Designing a minibinder against a HicB family antitoxin

The target is a bacterial type II toxin-antitoxin system HicB family antitoxin.

Target sequence: MAVVKATAAEHVEMMILSKFQPSQSATKKLTLELEYDPKTHQYVAACPELDLATADDKEEEAVEDLVEAIKEYAQDYLERLDLFAGSPNRGAHLPLILLVASCISRADIRRLLVVPSKRMS

Starting binder sequence: MSDYRSRRREYELELDGIRFLVSRRRLRKEDGERVVVIAHVVAETPENVDLEEVDARQRLLQSVALLGSDEAFEEAIEEFRRLN

Co-folded model of the target and the binder:
């Protein structure tokens, strides 16, 4: 249960404090977890760092739904910063939210999602 | 049509002394029949809340918020409110 937060937060804060240095190397990534749920016959796509999940009949659609969920979440987060940044379960997401908000397109957000490098199969 | 005008629906509830805001939205996909549910749960917590309890309750609420139908979701929300 140990892990929430950590990895990306520190880098986003540094980017902000370094005042708009373009292309300064934000190499942060989000985790994409994919599983098939045989009970519902759906693929579940999840991003654990942001506590978001979606499900769909097709694998690539579940991932696209997750990208849309991340985009919407980041927009909502920034529109209601007091609500989210002060929240015990979501406050630590802020650096990653800023990283997502720096993306121009859904394809940019999609590129942040990386399957864990452990050999999955 | 309501999906285009309906924005996020939000439900405030308290579970075991912890206040939560459950946000749920349904998006109609391009084919017009498929709906994706997007949801998240925000703890609006007092300062001295046990983070483990927040996590357990948030996971439960988020799982419920991802239900497919509005009726099933709202019934579940009302049930949670009765418990508190």
């Amino acid at each position: 249960m140990a892990v929430v937060k950590a990895t990306a937060a520190e880098h986003v804060e540094m980017m902000i404090l370094s005042k708009f240095q373009p292309s300064q190397s934000a190499t942060k990534k989000l985790t994409l977890e994919l599983e098939y749920d045989p009970k519902t016959h759906q693929y579940v796509a999840a991003c654990p760092e942001l506590d978001l999940a979606t499900a769909d009949d097709k694998e690539e659609e579940a991932v696209e739904d997750l990208v849309e969920a991340i985009k919407e979440y980041a927009q909502d987060y920034l529109e209601r910063l007091d609500l989210f940044a002060g929240s015990p379960n979501r406050g630590a997401h802020l650096p990653l939210i800023l990283l997502v908000a720096s993306c121009i397109s859904r394809a940019d957000i999609r590129r942040l999602l990386v399957v864990p490098s452990k050999r999955m199969s | 049509m309501s999906d285009y005008r309906s924005r996020r629906r939000e439900y405030e509830l308290e579970l075991d002394g912890i206040r939560f805001l459950v946000s749920r939205r349904r998006l109609r996909k391009e084919d017009g029949e498929r709906v994706v549910v997007i949801a998240h749960v925000v703890a609006e917590t007092p300062e001295n809340v046990d983070l483990e309890e927040v996590d357990a309750r948030q996971r439960l609420l988020q799982s419920v918020a991802l239900l497919g139908s509005d009726e099933a979701f709202e019934e579940a929300i009302e049930e949670f409110r009765r418990l508190n």

Every structure and outcome here is a model's prediction, not an experimental result.

1. Q: In a binder loop, R34 forms salt bridges with target D56 and E61. What does R to E at position 34 do?
A: The variant ranks lower than the start, which remains the running best. E34 faces those same acids, and repulsion probably replaces attraction.

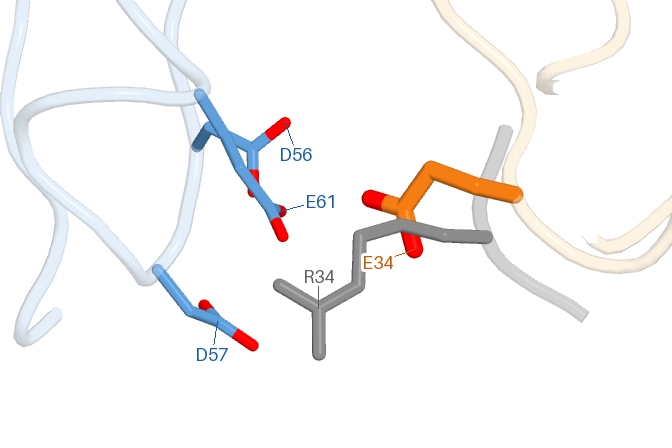
R to E at position 34 (old side chain gray, new orange) near target D56, D57 and E61 (blue). Here and below, any dashes link polar atoms that lie close in one sampled model; only those that persist from model to model count as bonds in the text.

2. Q: Q62, in the binder's helix, grazes target D51, L52, A53 and R90. How does Q to H at position 62 fare?
A: It ranks lower. Histidine keeps these faint contacts except R90, and binder Q58 gains a hydrogen bond to target D51. Neither change clearly explains the drop.

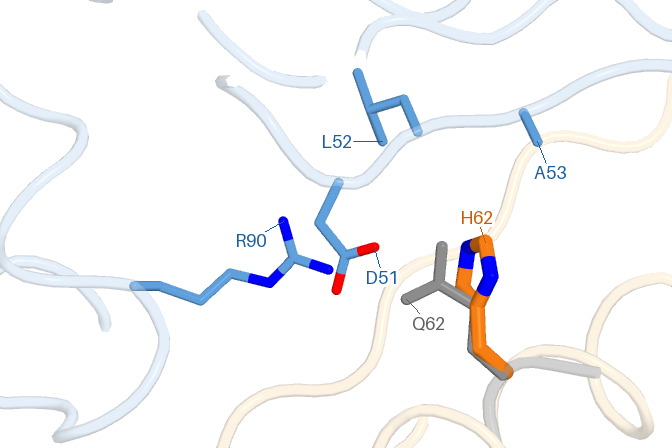
Q to H at position 62, with target D51, L52, A53 and R90.

3. Q: On the binder's first strand, E10 pairs with target R80 near D76, while binder R34 pairs with target D56 and E61. What about E to K at position 10 with R to Y at position 34?
A: The pair ranks far lower, and the binder cannot be placed reliably. Lost charge pairing is plausible, but neither mutation is isolated.

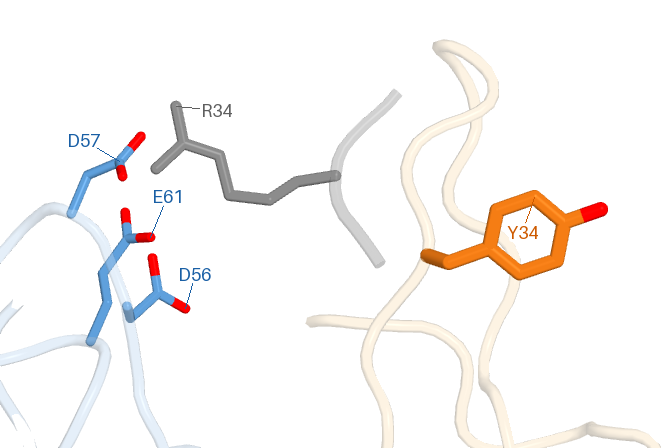
R to Y at position 34, overlaid on the earlier pose, with target D56, D57 and E61.

4. Q: A39, on the binder's third strand, brushes target L52. What follows from A to P at position 39?
A: The design ranks lower. P39 makes no lasting contact, the pose shifts, and binder I38 loses target E68 while binder H40 loses D76 and F84. Proline lacks a backbone NH and may distort the strand.

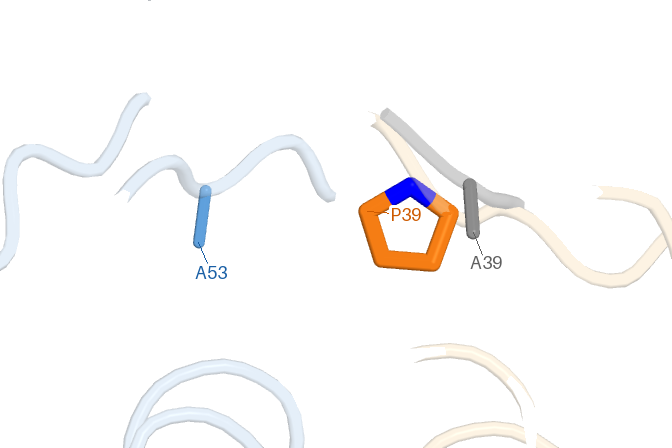
A to P at position 39 near target A53, with the old binder overlaid on the new pose.

5. Q: Binder R34 pairs with target D56 and E61, and helix residue Q58 skims target D51, N89 and R90. What do R to G at position 34 and Q to T at position 58 do?
A: Together they rank lower. T58 hydrogen-bonds to target N89, but G34 loses contact and binder D31 nears the like-charged target E61. The lost salt bridges may outweigh the new bond.

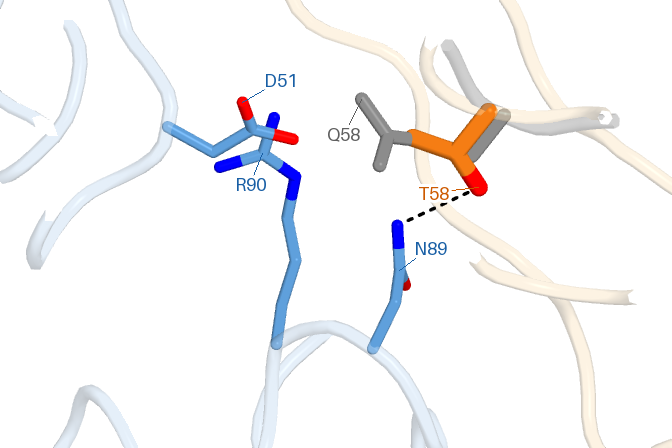
Q to T at position 58, with target D51, N89 and R90.

6. Q: S6, on the binder's first strand, has no consistent target contact. How does S to V at position 6 fare?
A: It ranks higher and becomes the running best. V6 packs against target E72, binder Y4 gains target D65 and E68, and binder R25 pairs with target D76, though binder I38 and H40 lose some contacts. Valine favors strands and may help seat this one against the target helix.

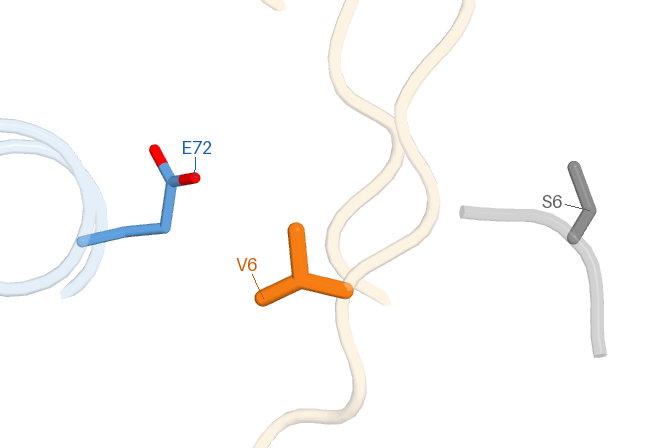
S to V at position 6 near target E72, with the old binder overlaid on the new pose.

7. Q: The binder's third-strand V42 rests on target L83 and F84, and its loop residue P46 grazes target P88. What about V to I at position 42 with P to R at position 46?
A: This ranks higher, and both mutations carry forward. I42 keeps the same partners, while R46 hydrogen-bonds to the target backbone at D82 and G86 and lies against G86. Fuller hydrophobic packing, the new bonds, or both could account for the gain.

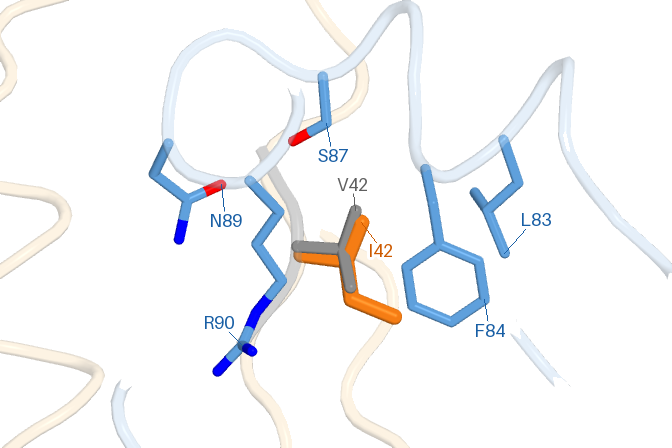
V to I at position 42, with target L83, F84 and their neighbors.

8. Q: The binder's loop residue V36 touches target T54 and D65, and its helix residue L66 touches target A53 and T54. What comes of V to P at position 36 with L to F at position 66?
A: The combination ranks lower. P36 keeps only D65, F66 merely brushes target A9, and binder R34 trades target D56 for D57. Losing the packing on the target strand may be the cost.

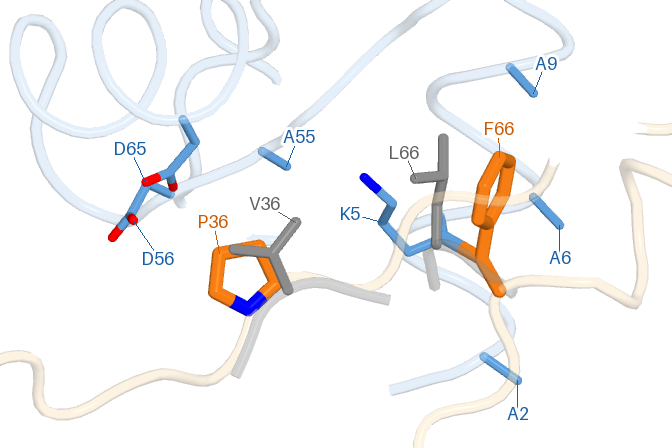
V to P at position 36 and L to F at position 66 near target A9, D56 and D65, with the old binder overlaid on the new pose.

9. Q: What does L to F at position 66 do alone, replacing the leucine against target A53 and T54?
A: It also ranks lower. F66 keeps those partners, but binder L51 loses target N89, and binder Q58 switches from target R90 to N89. The bulkier ring may nudge the helix.

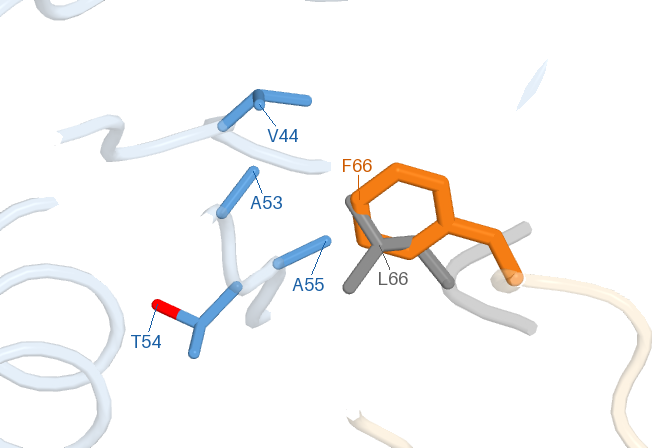
L to F at position 66, with target V44, A53, T54 and A55.

10. Q: Binder E10 pairs with target R80, second-strand L27 touches target E68 and A69, and I42 covers target L83 and F84. What about E to D at position 10, L to M at position 27 and I to L at position 42?
A: The set ranks lower. Those contacts persist and L42 adds target S87, though binder H40 loses target L52. The contacts offer no clear explanation.

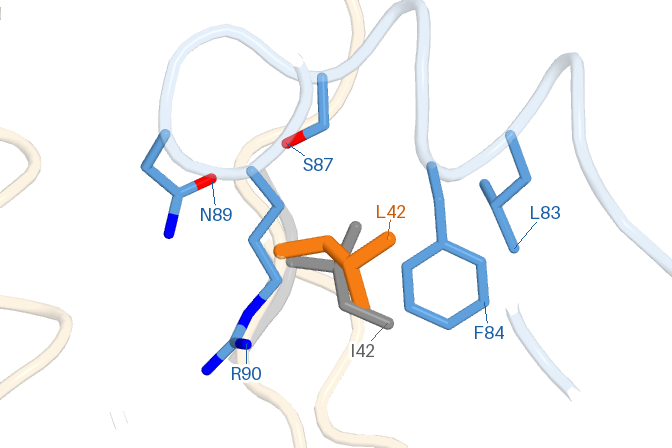
I to L at position 42, with target L83, F84 and S87.

11. Q: Binder Q62 now hydrogen-bonds to the target backbone at D51, and L66 rests on target A53 and T54. How do Q to M at position 62 and L to Y at position 66 fare?
A: They rank lower. Y66 reaches target E13 and I16 and bonds to the A53 backbone, but M62 loses contact. Methionine cannot replace glutamine's hydrogen bond, and the ring may displace the helix.

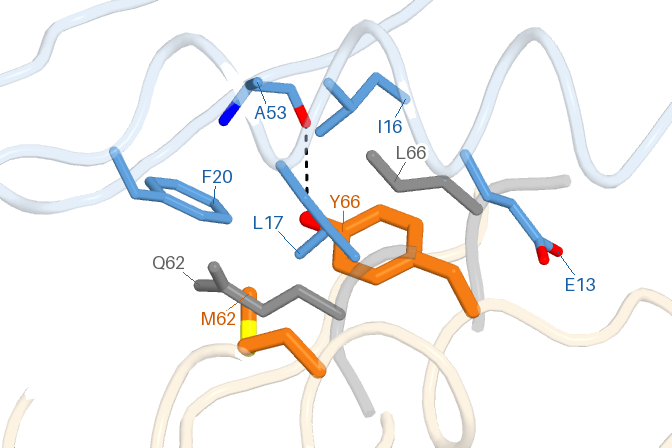
Q to M at position 62 and L to Y at position 66 near target E13, I16 and A53, with the old binder overlaid on the new pose.

12. Q: Binder R8 and R25, on the first and second strands, pair with target E72 and D76, while Q62 bonds to target D51. What follows from R to L at position 8, R to K at position 25 and Q to D at position 62?
A: The result ranks far lower. L8 and D62 disengage, and K25 keeps only E72. Weaker charge pairing probably contributes, though no mutation is isolated.

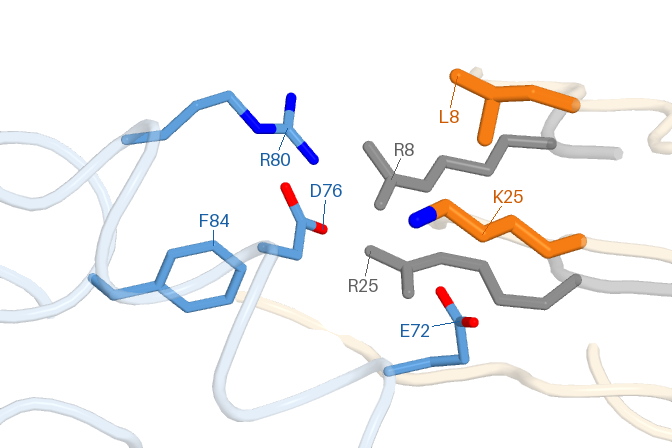
R to L at position 8 and R to K at position 25, with target E72, D76 and R80.

13. Q: Binder Q58 hydrogen-bonds to target R90, and L66 touches target A53 and T54. What about Q to E at position 58 with L to R at position 66?
A: This variant ranks lower. E58 pairs with target R90 and bonds to N89 but sits near acidic D51, while R66 makes no stable contact. Repulsion and lost packing may outweigh the salt bridge.

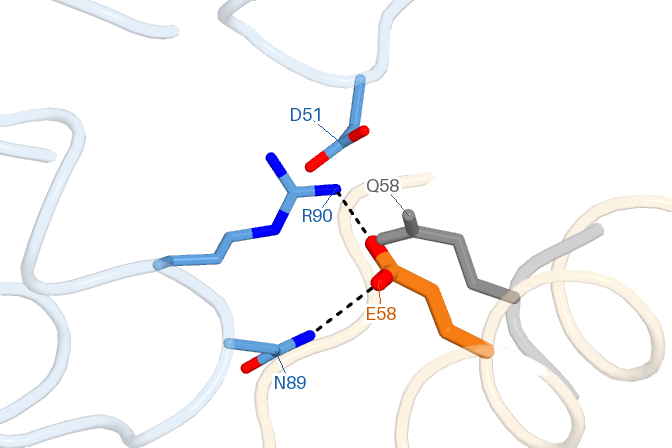
Q to E at position 58, with target D51, N89 and R90.

14. Q: Binder R25 pairs with target E72 and D76, and L27 lies against target E68 and A69. What do R to E at position 25 and L to F at position 27 do?
A: Together they rank far lower. E25 faces the acids, F27 loses contact, and binder Y4 lets go of target D65 and E68. Repulsion is a likely cause, possibly alongside lost packing.

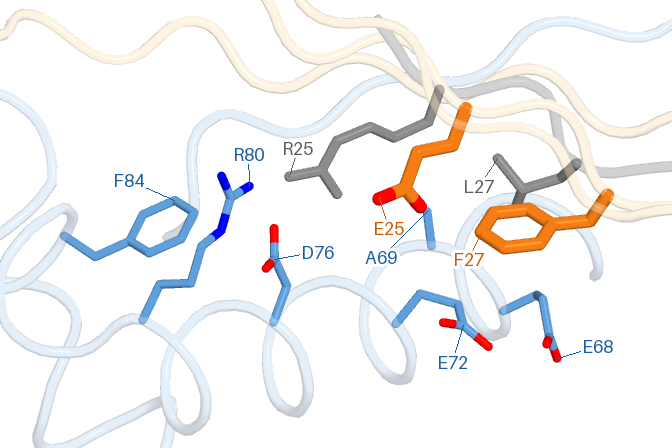
R to E at position 25 and L to F at position 27, with target E68, A69, E72 and D76.

15. Q: Binder R46 bonds to the target backbone at D82 and G86, Q58 bonds to target R90, and L66 touches target A53 and T54. What comes of R to K at position 46, Q to D at position 58 and L to Y at position 66?
A: The design ranks far lower. D58 pairs with R90 and Y66 meets target V44, A53 and A55, but K46 only rests against G86. The missing backbone bonds may matter, as may binder K29 losing target E61.

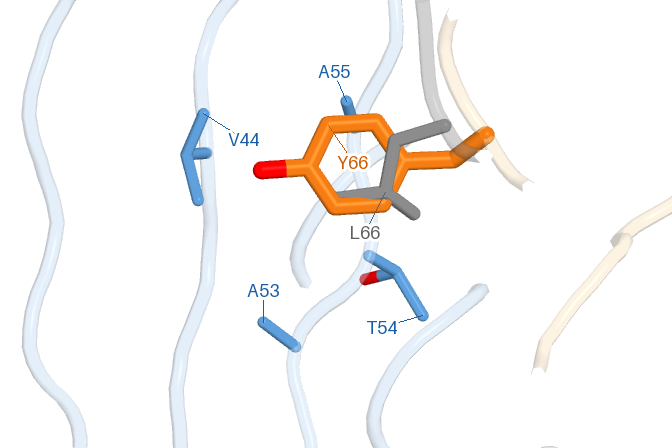
L to Y at position 66, with target V44, A53, T54 and A55.

16. Q: How does R to D at position 25 fare alone, replacing the arginine paired with target E72 and D76?
A: It ranks far lower. D25 holds no contact, and binder R8 loses its salt bridge to E72. This acidic patch appears to reject a negative charge.

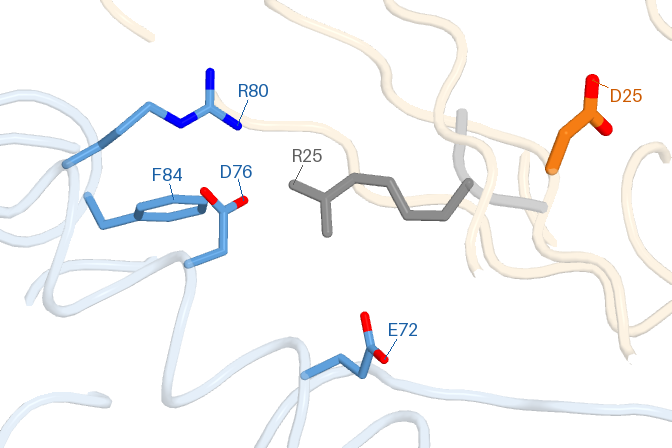
R to D at position 25, with target E72, D76, R80 and F84.

17. Q: Binder V36 touches target T54 and D65, third-strand I38 skims target A53, T54 and A69, and helix residue D55 has no regular partner. What about V to P at position 36, I to T at position 38 and D to N at position 55?
A: The set ranks higher and becomes the running best. P36 keeps D65, T38 hydrogen-bonds to the A53 backbone, and N55 grazes target N89. The new bond and reduced negative charge may help, but their effects cannot be separated.

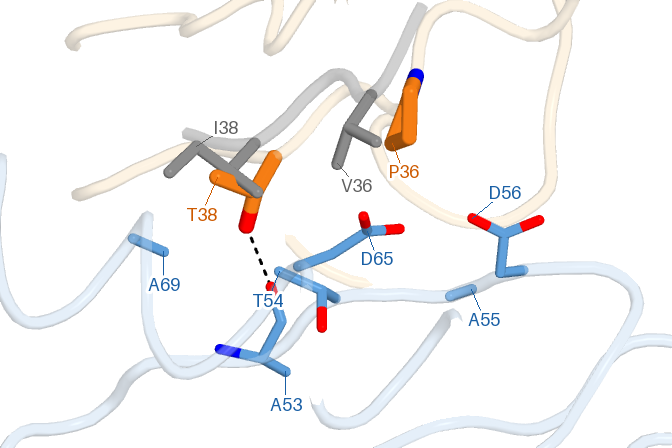
V to P at position 36 and I to T at position 38, with target A53, T54, D65 and A69.

The overall best comes from trial 17 and ranks far higher than the start, with a confidently predicted interface. It carries V6, P36, T38, I42, R46 and N55.

Final binder sequence: MSDYRVRRREYELELDGIRFLVSRRRLRKEDGERVPVTAHVIAETRENVDLEEVNARQRLLQSVALLGSDEAFEEAIEEFRRLN

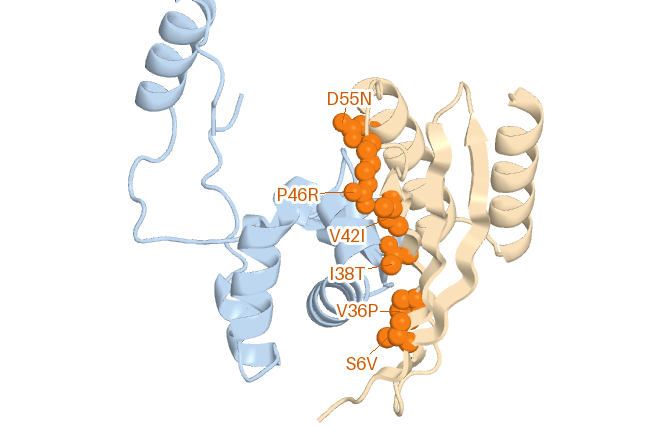
The final complex, with the target pale blue, the binder pale orange and the changed side chains as orange spheres.

The predictions favor positive side chains facing the target's acids: binder R8 and R25 at E72 and D76, and binder K29 and R34 around D56, E61 and D65. They favor aliphatic packing, with binder V6 on target E72, I42 on target L83 and F84, and L66 on target A53 and T54. Hydrogen-bond donors at binder positions 38, 46 and 62 reach the target backbone, although T38 and R46 arrive only alongside other mutations. The predictions disfavor acids at binder positions 25 and 34, proline at 39, histidine at 62 and aromatic rings at 66.